An arginine projects from a helix of the target, a YbaB/EbfC DNA-binding family protein from Tomitella, offering a positive charge and a long stem to pack against. It lies among other charged and nonpolar residues, facing a nanobody binder. Every structure and binding effect here is predicted from computer models, not measured.

Target sequence: MADQGMTVESGDGMAAAVESAWTQVERLRGCAEQMRAAVGTGSSADGSVEAEVDGLGMPAALRLHEEVRALRGPELGARVVEAFAAASHDLARRHRAVQVELGLA

Starting nanobody: EVKLVESGGGLVQPGGSLRLSCAASGSSSRLPIMGWYRQTPGKQRDLVADIASGGSTLYGDSVKGRFTISRDNTKNTVYLQMNSLKPEDTAVYYCYGLTVGGTDYWGQGTQVTVSS

Folding the sequences together gives this model.
Amino acid sequence: MADQGMTVESGDGMAAAVESAWTQVERLRGCAEQMRAAVGTGSSADGSVEAEVDGLGMPAALRLHEEVRALRGPELGARVVEAFAAASHDLARRHRAVQVELGLA
Amino acid sequence: EVKLVESGGGLVQPGGSLRLSCAASGSSSRLPIMGWYRQTPGKQRDLVADIASGGSTLYGDSVKGRFTISRDNTKNTVYLQMNSLKPEDTAVYYCYGLTVGGTDYWGQGTQVTVSS
């Protein structure tokens, strides 16, 4: 019966596993913080409406340029939807870049 | 400052293929995200495909299964293989890059026309 396989390695192996898990948690927290801090921006195709979404994708700003005075309500509504959709796509691009930088994508 | 130079656009018959290339040059070394968008007059730019430096890809629904994006990180170059082209794929195709610092860059665009 051999009992000489019980080494510091099993204790070192557990310590290394805990340290690695903590490092991954820190990376995930850092990613989440940067993603929440990001802002997505976009505009309608004609440039008459600009929008921003926050890092959670919620509407954060809406800017209407002088050109909107010539639009009917349904047309203006369509431009607002275009602008927020563009802002959401911009946010998604920025989120993905953060994930790549932190080794998560 | 990063410059994106596209090539490979042109006229092709329905069912044909084209390969687009885009090389990034400038002071920036590696771009976390590179890809392609396309635009028809009066519409917003739509994602065609992008690829992360780690290799993960994302495709627009209308091109999935027909287009393949790839990149060569050593040349800082992204490629788009477009197969089974349809008239609906007619657009100006823009190379896109996002830097480590969060700045995005766009190429000048290359026309792709799919018609008989």

Numbering is sequential along each chain, with no antibody scheme. The arginine is target Arg96, which starts out forming a salt bridge with binder Asp50 and a hydrogen bond with binder Ser56. Nearby, target Arg93 hydrogen-bonds to binder Tyr37 and Tyr96, and target Arg94 pairs with binder Asp104. Binder Pro32, Ile33, Ala52 and Leu98 pack along the same helix. Both chains begin with a valine at position 100.

Each variant mutates the baseline, the best design so far, and is compared with it.

## Variant 1

Problem: What would you expect from G54N in the binder's CDR2 loop?

Solution: Expect much stronger binding, according to the prediction. Gly54 has no steady contact, whereas Asn54 packs against target Val100, plausibly filling space that glycine leaves empty. Elsewhere, binder Gln44 gains packing and a backbone hydrogen bond with target Ala45. Binder Tyr96 loses its hydrogen bond to target Arg93, but binder Asp104 escapes the like charge of target Asp90. This variant becomes the baseline.

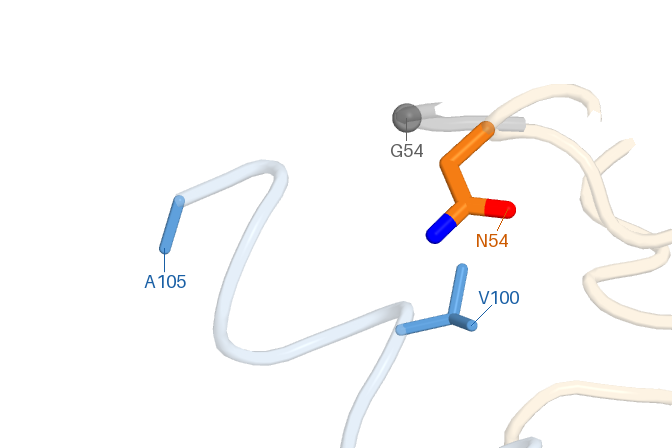
G54N near target Val100 and Ala105, with the old side chain gray, the new one orange and target residues blue. In every panel, a dashed line is a polar contact in that particular model; the text counts only contacts that most of the models share.

## Variant 2

Problem: Predict the effect of A52N, in CDR2, on complex formation.

Solution: Complex formation is predicted to be disfavored. Ala52 only grazes target Arg96 and Val100. Asn52 packs on that valine, but binder Asn54 loses its own contact there, binder Ser56 loses its backbone hydrogen bond to Arg96, and binder Gln44 stops packing on target Ala45. The larger side chain may unsettle its neighbors. The baseline stays.

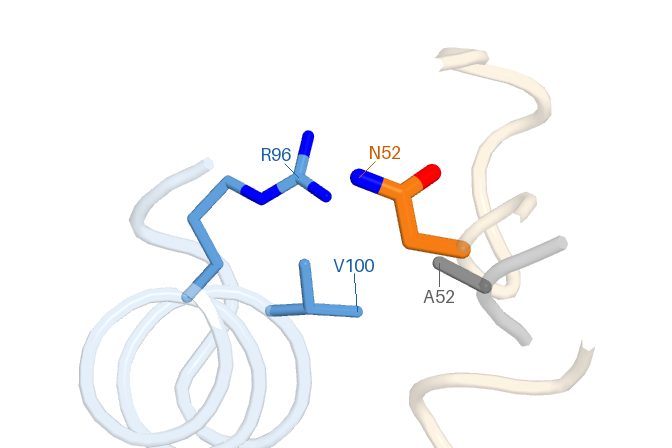
A52N beside target Arg96 and Val100.

## Variant 3

Problem: With P32L in CDR1 and D104P in CDR3, does the binder hold the target more firmly?

Solution: No, it is predicted to hold far less firmly. In the baseline, Pro32 packs on target Ala97 and Asp104 forms a salt bridge with target Arg94. The variant cannot be placed reliably, so its contacts are unknown. Losing the charge or reshaping either loop by changing a proline position could be responsible. Neither mutation is kept.

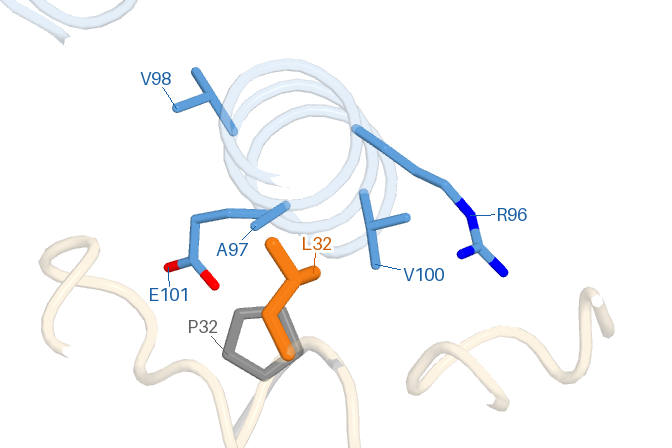
P32L, laid onto the baseline pose, near target Arg96, Ala97 and Val100.

## Variant 4

Problem: What should you expect from D50T and S56I together in CDR2?

Solution: Expect far weaker predicted binding. Both original residues engage target Arg96, Asp50 by a salt bridge and Ser56 by hydrogen bonds. Threonine has no charge and isoleucine no hydroxyl, so the arginine may be left poorly partnered. No trustworthy binding arrangement emerges, and the mutations' effects cannot be separated. The baseline stands.

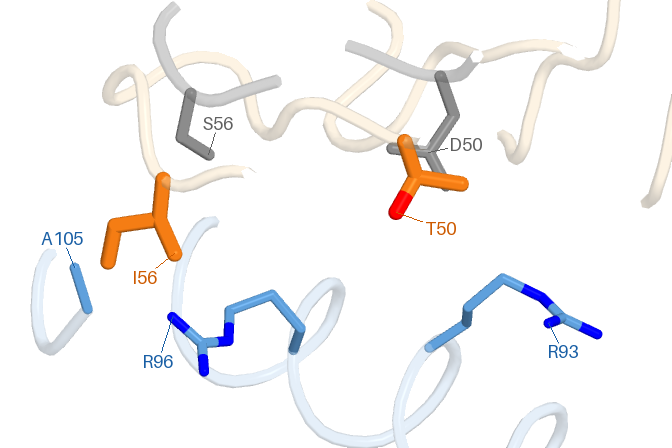
D50T and S56I with target Arg93, Arg96 and Ala105.

## Variant 5

Problem: Predict how S53L, in CDR2, affects complex formation.

Solution: It is predicted to leave complex formation essentially unaffected. Ser53 brushes target Val100, and Leu53 merely brushes that valine and Glu101. A nonpolar side chain helps mainly when buried, and this one seems too peripheral. The mutation is not kept.

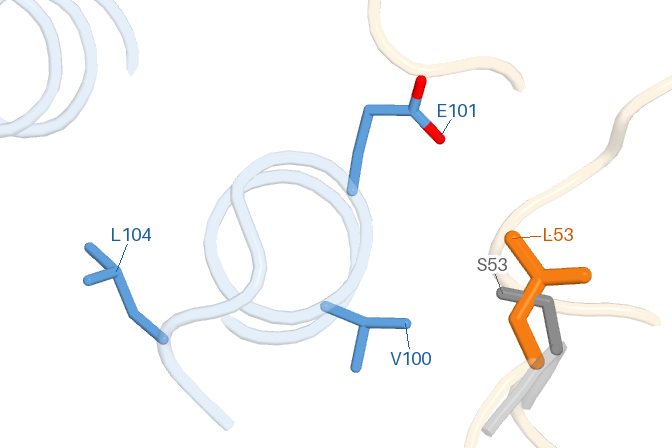
S53L near target Val100, Glu101 and Leu104.

## Variant 6

Problem: Does R30W, in CDR1, give the binder a firmer hold?

Solution: No, the modelled hold is about as firm as before. Arg30 forms a salt bridge with target Glu101, while Trp30 packs against the same residue. Either the packing compensates or the charge pair contributes little, as is common for solvent-exposed salt bridges. The baseline keeps Arg30.

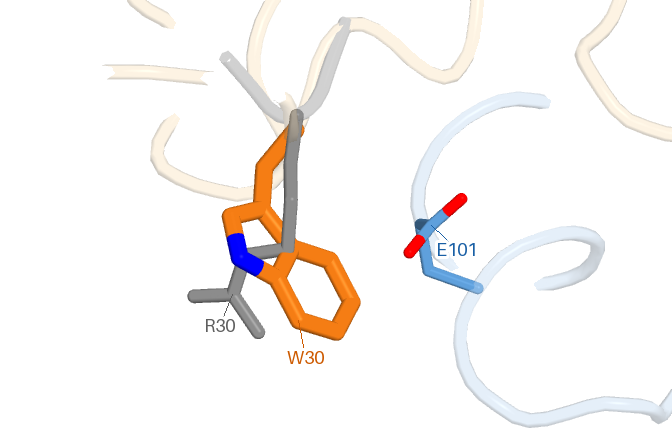
R30W beside target Glu101.

## Variant 7

Problem: What would you expect if A52H and S53Y were both made in CDR2?

Solution: Expect the predicted binding to be far weaker. Where Ala52 makes only light contact, His52 packs on target Arg96 and Val100 and hydrogen-bonds to the Arg96 backbone. Tyr53 loses serine's faint contact with the valine. Binder Asp50 gains a salt bridge with target Arg93, but binder Arg30, Gln44 and Asn54 lose contacts with target Glu101, Ala45 and Val100, respectively. The rings may crowd the loop, though neither can be singled out. Both are discarded.

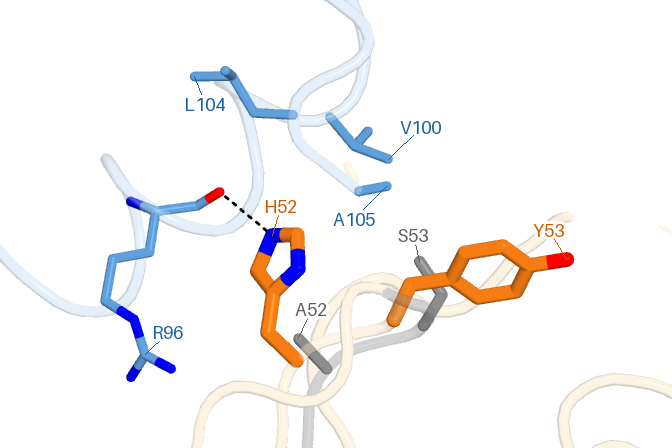
A52H and S53Y near target Arg96, Val100 and Leu104.

## Variant 8

Problem: Predict the effect on complex formation of V100H in the binder's CDR3.

Solution: Complex formation is predicted to be about the same. Like the valine, His100 packs on target Glu101, and it adds a hydrogen bond to target Gln34. Binder Gln44 meanwhile stops packing on target Ala45. The changes may cancel, or the new bond may offer little over bonding to water. The baseline is unchanged.

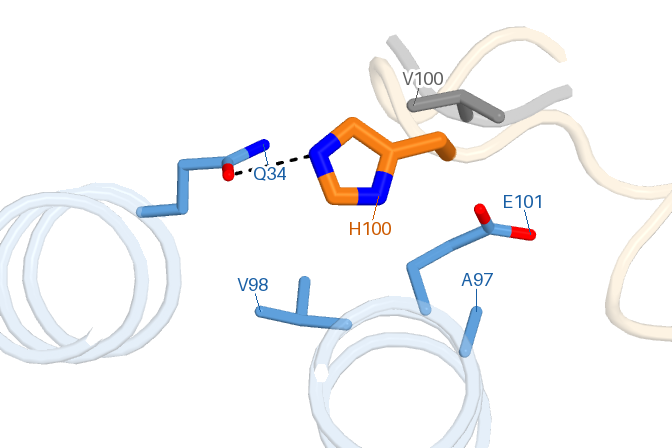
V100H with target Gln34, Val98 and Glu101.

## Variant 9

Problem: Is the hold firmer with P32G in CDR1 and S56R in CDR2?

Solution: No, it is predicted to be less firm. Pro32 packs on target Ala97, whereas Gly32 only skims target Val100. Arg56 exchanges serine's hydrogen bonds to target Arg96 for packing on target Ala105. Binder Gln44 loses its backbone bond to target Ala45, binder Tyr96 regains its bond to target Arg93, and binder Asp104 again approaches target Asp90. Lost proline packing and rigidity are a plausible cause, but neither mutation is isolated. The baseline stays.

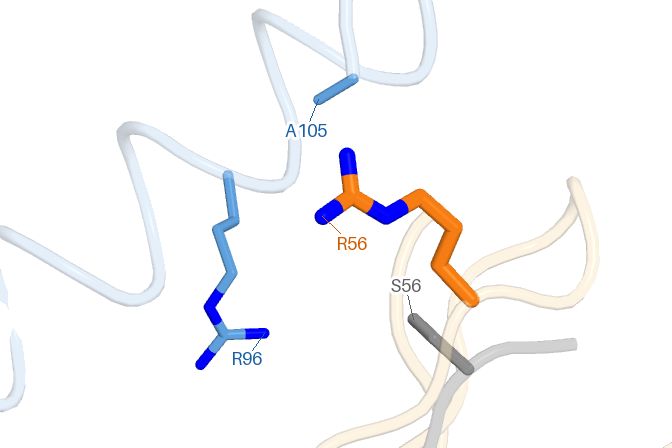
S56R near target Arg96 and Ala105.

## Variant 10

Problem: What would you expect from D50W in CDR2 combined with G102D in CDR3?

Solution: Expect far weaker binding in the model. Asp50 pairs with target Arg96, and the Gly102 backbone hydrogen-bonds to target Arg94. The variant has no dependable docked position. Tryptophan replaces a charge with bulk, while aspartate may prevent a backbone shape that glycine allows, so either could be the cause. Neither is carried forward.

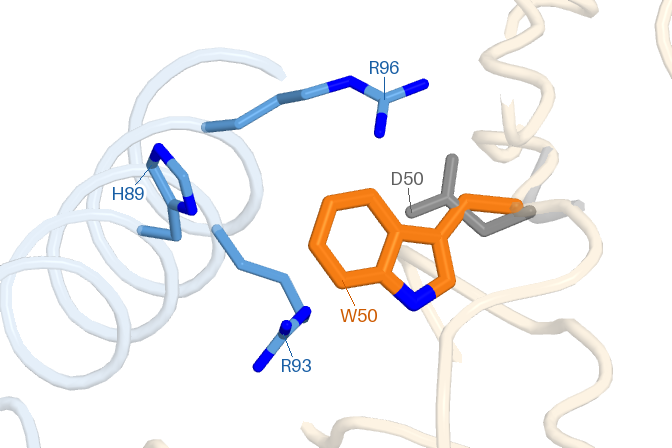
D50W, laid onto the baseline pose, near target His89, Arg93 and Arg96.

## Variant 11

Problem: Predict how V100A, in the binder's CDR3, affects complex formation.

Solution: Complex formation is predicted to be favored. Ala100 preserves the valine's packing on target Glu101, and binder Pro32 gains packing on target Val100. The smaller side chain may let the loops settle against the helix. Since histidine matches valine here, bulk seems tolerated but unnecessary. This variant becomes the baseline.

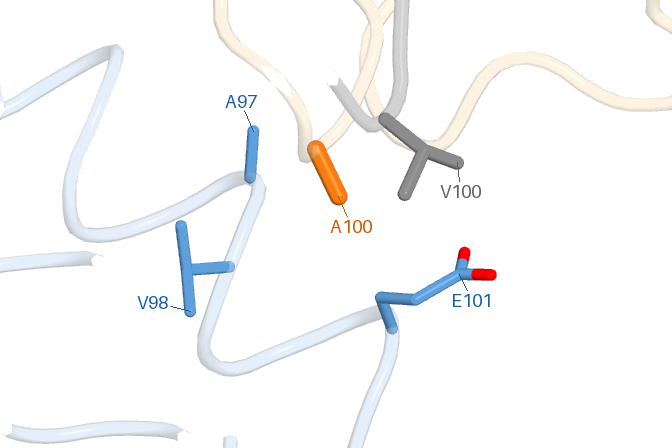
V100A beside target Ala97, Val98 and Glu101.

## Variant 12

Problem: Does S56K, in CDR2, make the binder hold on more firmly?

Solution: No, about as firmly as before, by the prediction. Ser56 hydrogen-bonds to target Arg96 through its backbone and side chain, while Lys56 has no lasting contact. Those bonds therefore look dispensable, which suggests that losing them does not by itself explain the S56I and S56R variants. Ser56 is retained.

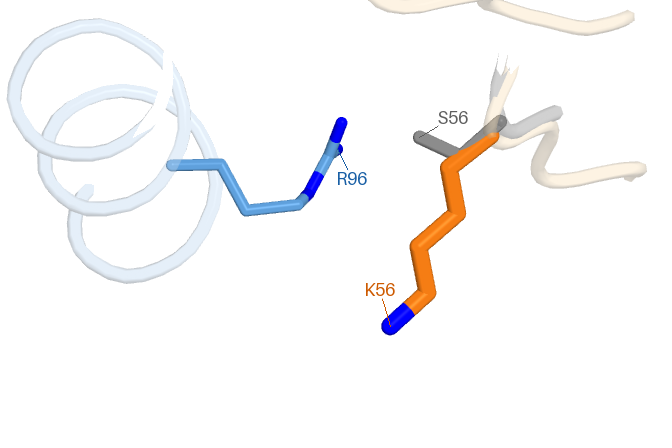
S56K near target Arg96.

## Variant 13

Problem: What should you expect from A52S and N54G together in CDR2?

Solution: Expect weaker predicted binding. Ser52 packs on target Val100, as Ala52 does in this baseline. Asn54 here hydrogen-bonds to the backbone of target Ala105, and Gly54 loses steady contact altogether. Undoing the earlier G54N gain is the likelier cause, although the serine may contribute. The baseline stands.

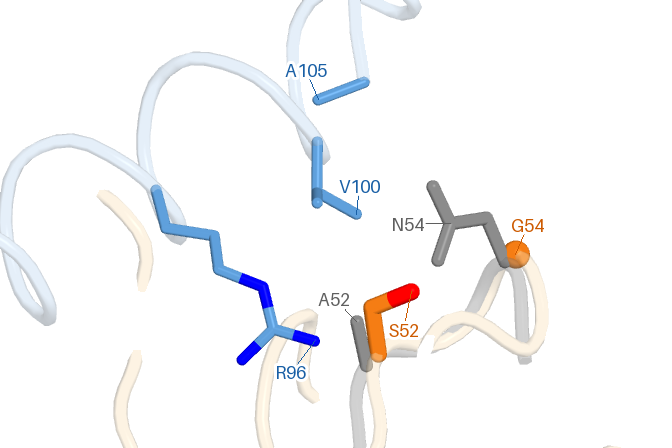
A52S and N54G with target Arg96, Val100 and Ala105.

## Variant 14

Problem: Predict the outcome of G101S, in CDR3, for complex formation.

Solution: Complex formation is predicted to be largely unaffected. Gly101 and Ser101 both make only glancing contact with target Gln34. There appears to be room for the hydroxyl, but it finds no bonding partner on the target. The mutation is not kept.

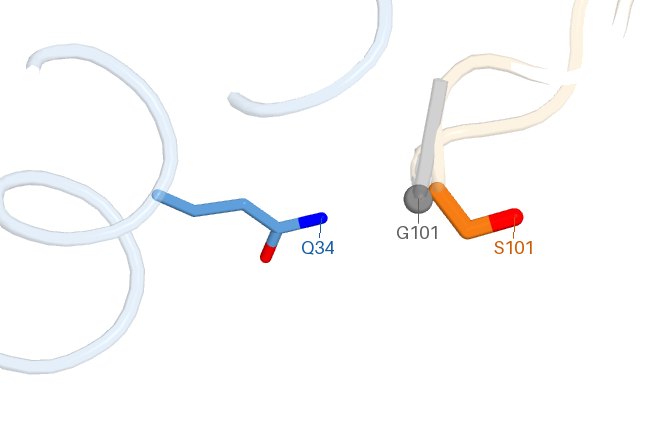
G101S near target Gln34.

## Variant 15

Problem: With T57D and L58T in CDR2, does the binder hold on more firmly?

Solution: Yes, it is predicted to hold more firmly. Thr57 and Leu58 each just reach target Arg96. Afterward, Asp57 makes no steady contact, Thr58 hydrogen-bonds to Arg96, and binder Ser56 loses its backbone bond to that arginine. A hydroxyl plausibly suits the charged group better than leucine does, and aspartate might attract it from a distance, but credit belongs to the pair. Both enter the baseline.

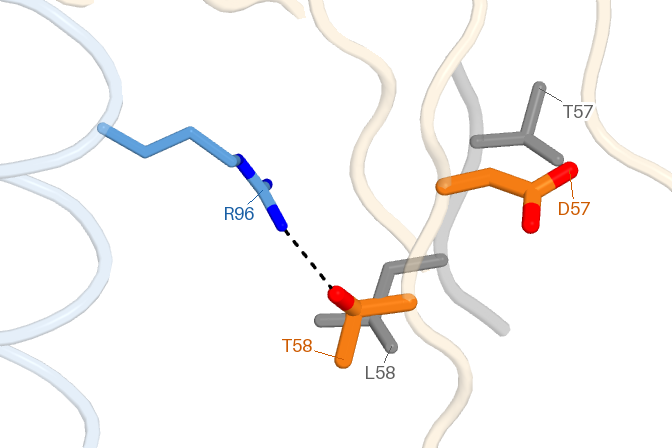
T57D and L58T beside target Arg96.

## Variant 16

Problem: What would you expect from R30N in CDR1 with A52M in CDR2?

Solution: Expect a large fall in predicted binding. Arg30 has no steady contact in this baseline, and Asn30 gains a hydrogen bond to target Glu101. Met52 packs on target Arg96 and Val100, which alanine only grazes, and binder Gln44 gains packing on target Ser43. These gains do not explain the result. Every variant that enlarges Ala52 fares worse, which hints at crowding, though R30N may share the responsibility. The baseline stays.

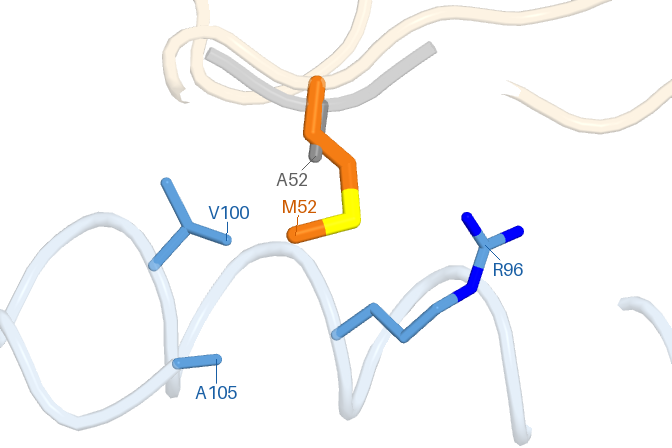
A52M among target Arg96, Val100 and Ala105.

## Variant 17

Problem: Predict the effect of D104W, in CDR3, on complex formation.

Solution: Complex formation is predicted to be strongly disfavored. Asp104 forms a salt bridge with target Arg94. Trp104 instead packs on target Arg93, and binder Ala100 gains packing on target Val98. Packing apparently cannot replace the charge pair, a reading that also fits the D104P variant. The mutation is discarded.

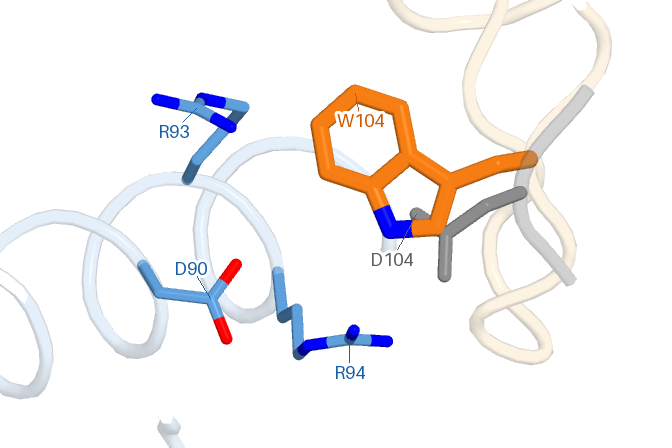
D104W near target Asp90, Arg93 and Arg94.

## What the target wants

The best design is variant 15, carrying G54N, T57D, L58T and V100A. It is predicted to bind far better than the starting nanobody, with a confidently modelled interface.

Final nanobody: EVKLVESGGGLVQPGGSLRLSCAASGSSSRLPIMGWYRQTPGKQRDLVADIASNGSDTYGDSVKGRFTISRDNTKNTVYLQMNSLKPEDTAVYYCYGLTAGGTDYWGQGTQVTVSS

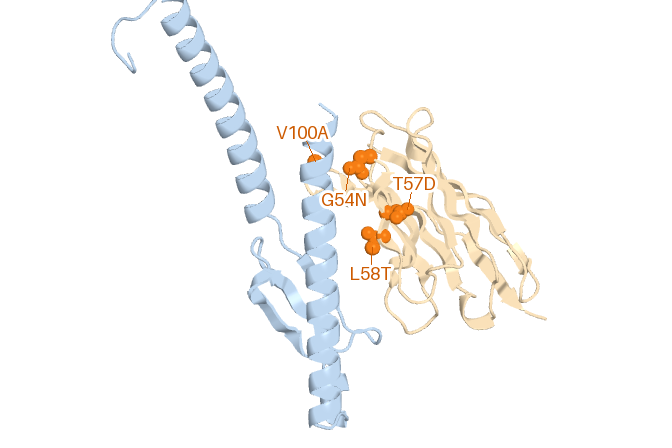
The final complex, with the target pale blue, the binder pale orange and side chains that differ from the start as orange spheres.

The predictions favor acidic and hydrogen-bonding partners for the target's arginines. Binder Asp104 pairs with Arg94, which the binder's Gly102 backbone also bonds to. Binder Asp50 pairs with Arg93 and Arg96, although it is never mutated alone. Binder Tyr37 hydrogen-bonds to Arg93, and binder Thr58, introduced with Asp57, to Arg96.

Nonpolar packing completes the core: binder Pro32 covers target Ala97 and Val100, while binder Ile33, Tyr96 and Leu98 lie against the arginines, with Ile33 and Leu98 also reaching Ala97. Binder Gln44 anchors the framework to the target loop at Ala45 and Gly47.

The predictions also favor alanine at binder positions 52 and 100, and asparagine over glycine at 54, even though Asn54 is not among the final model's steady contacts. The single mutations at binder positions 30, 53, 56 and 101 change little. The models argue against enlarging Ala52 or removing the charge of Asp104 and, on the weaker evidence of paired mutations, against replacing Pro32, Asp50 or Gly102.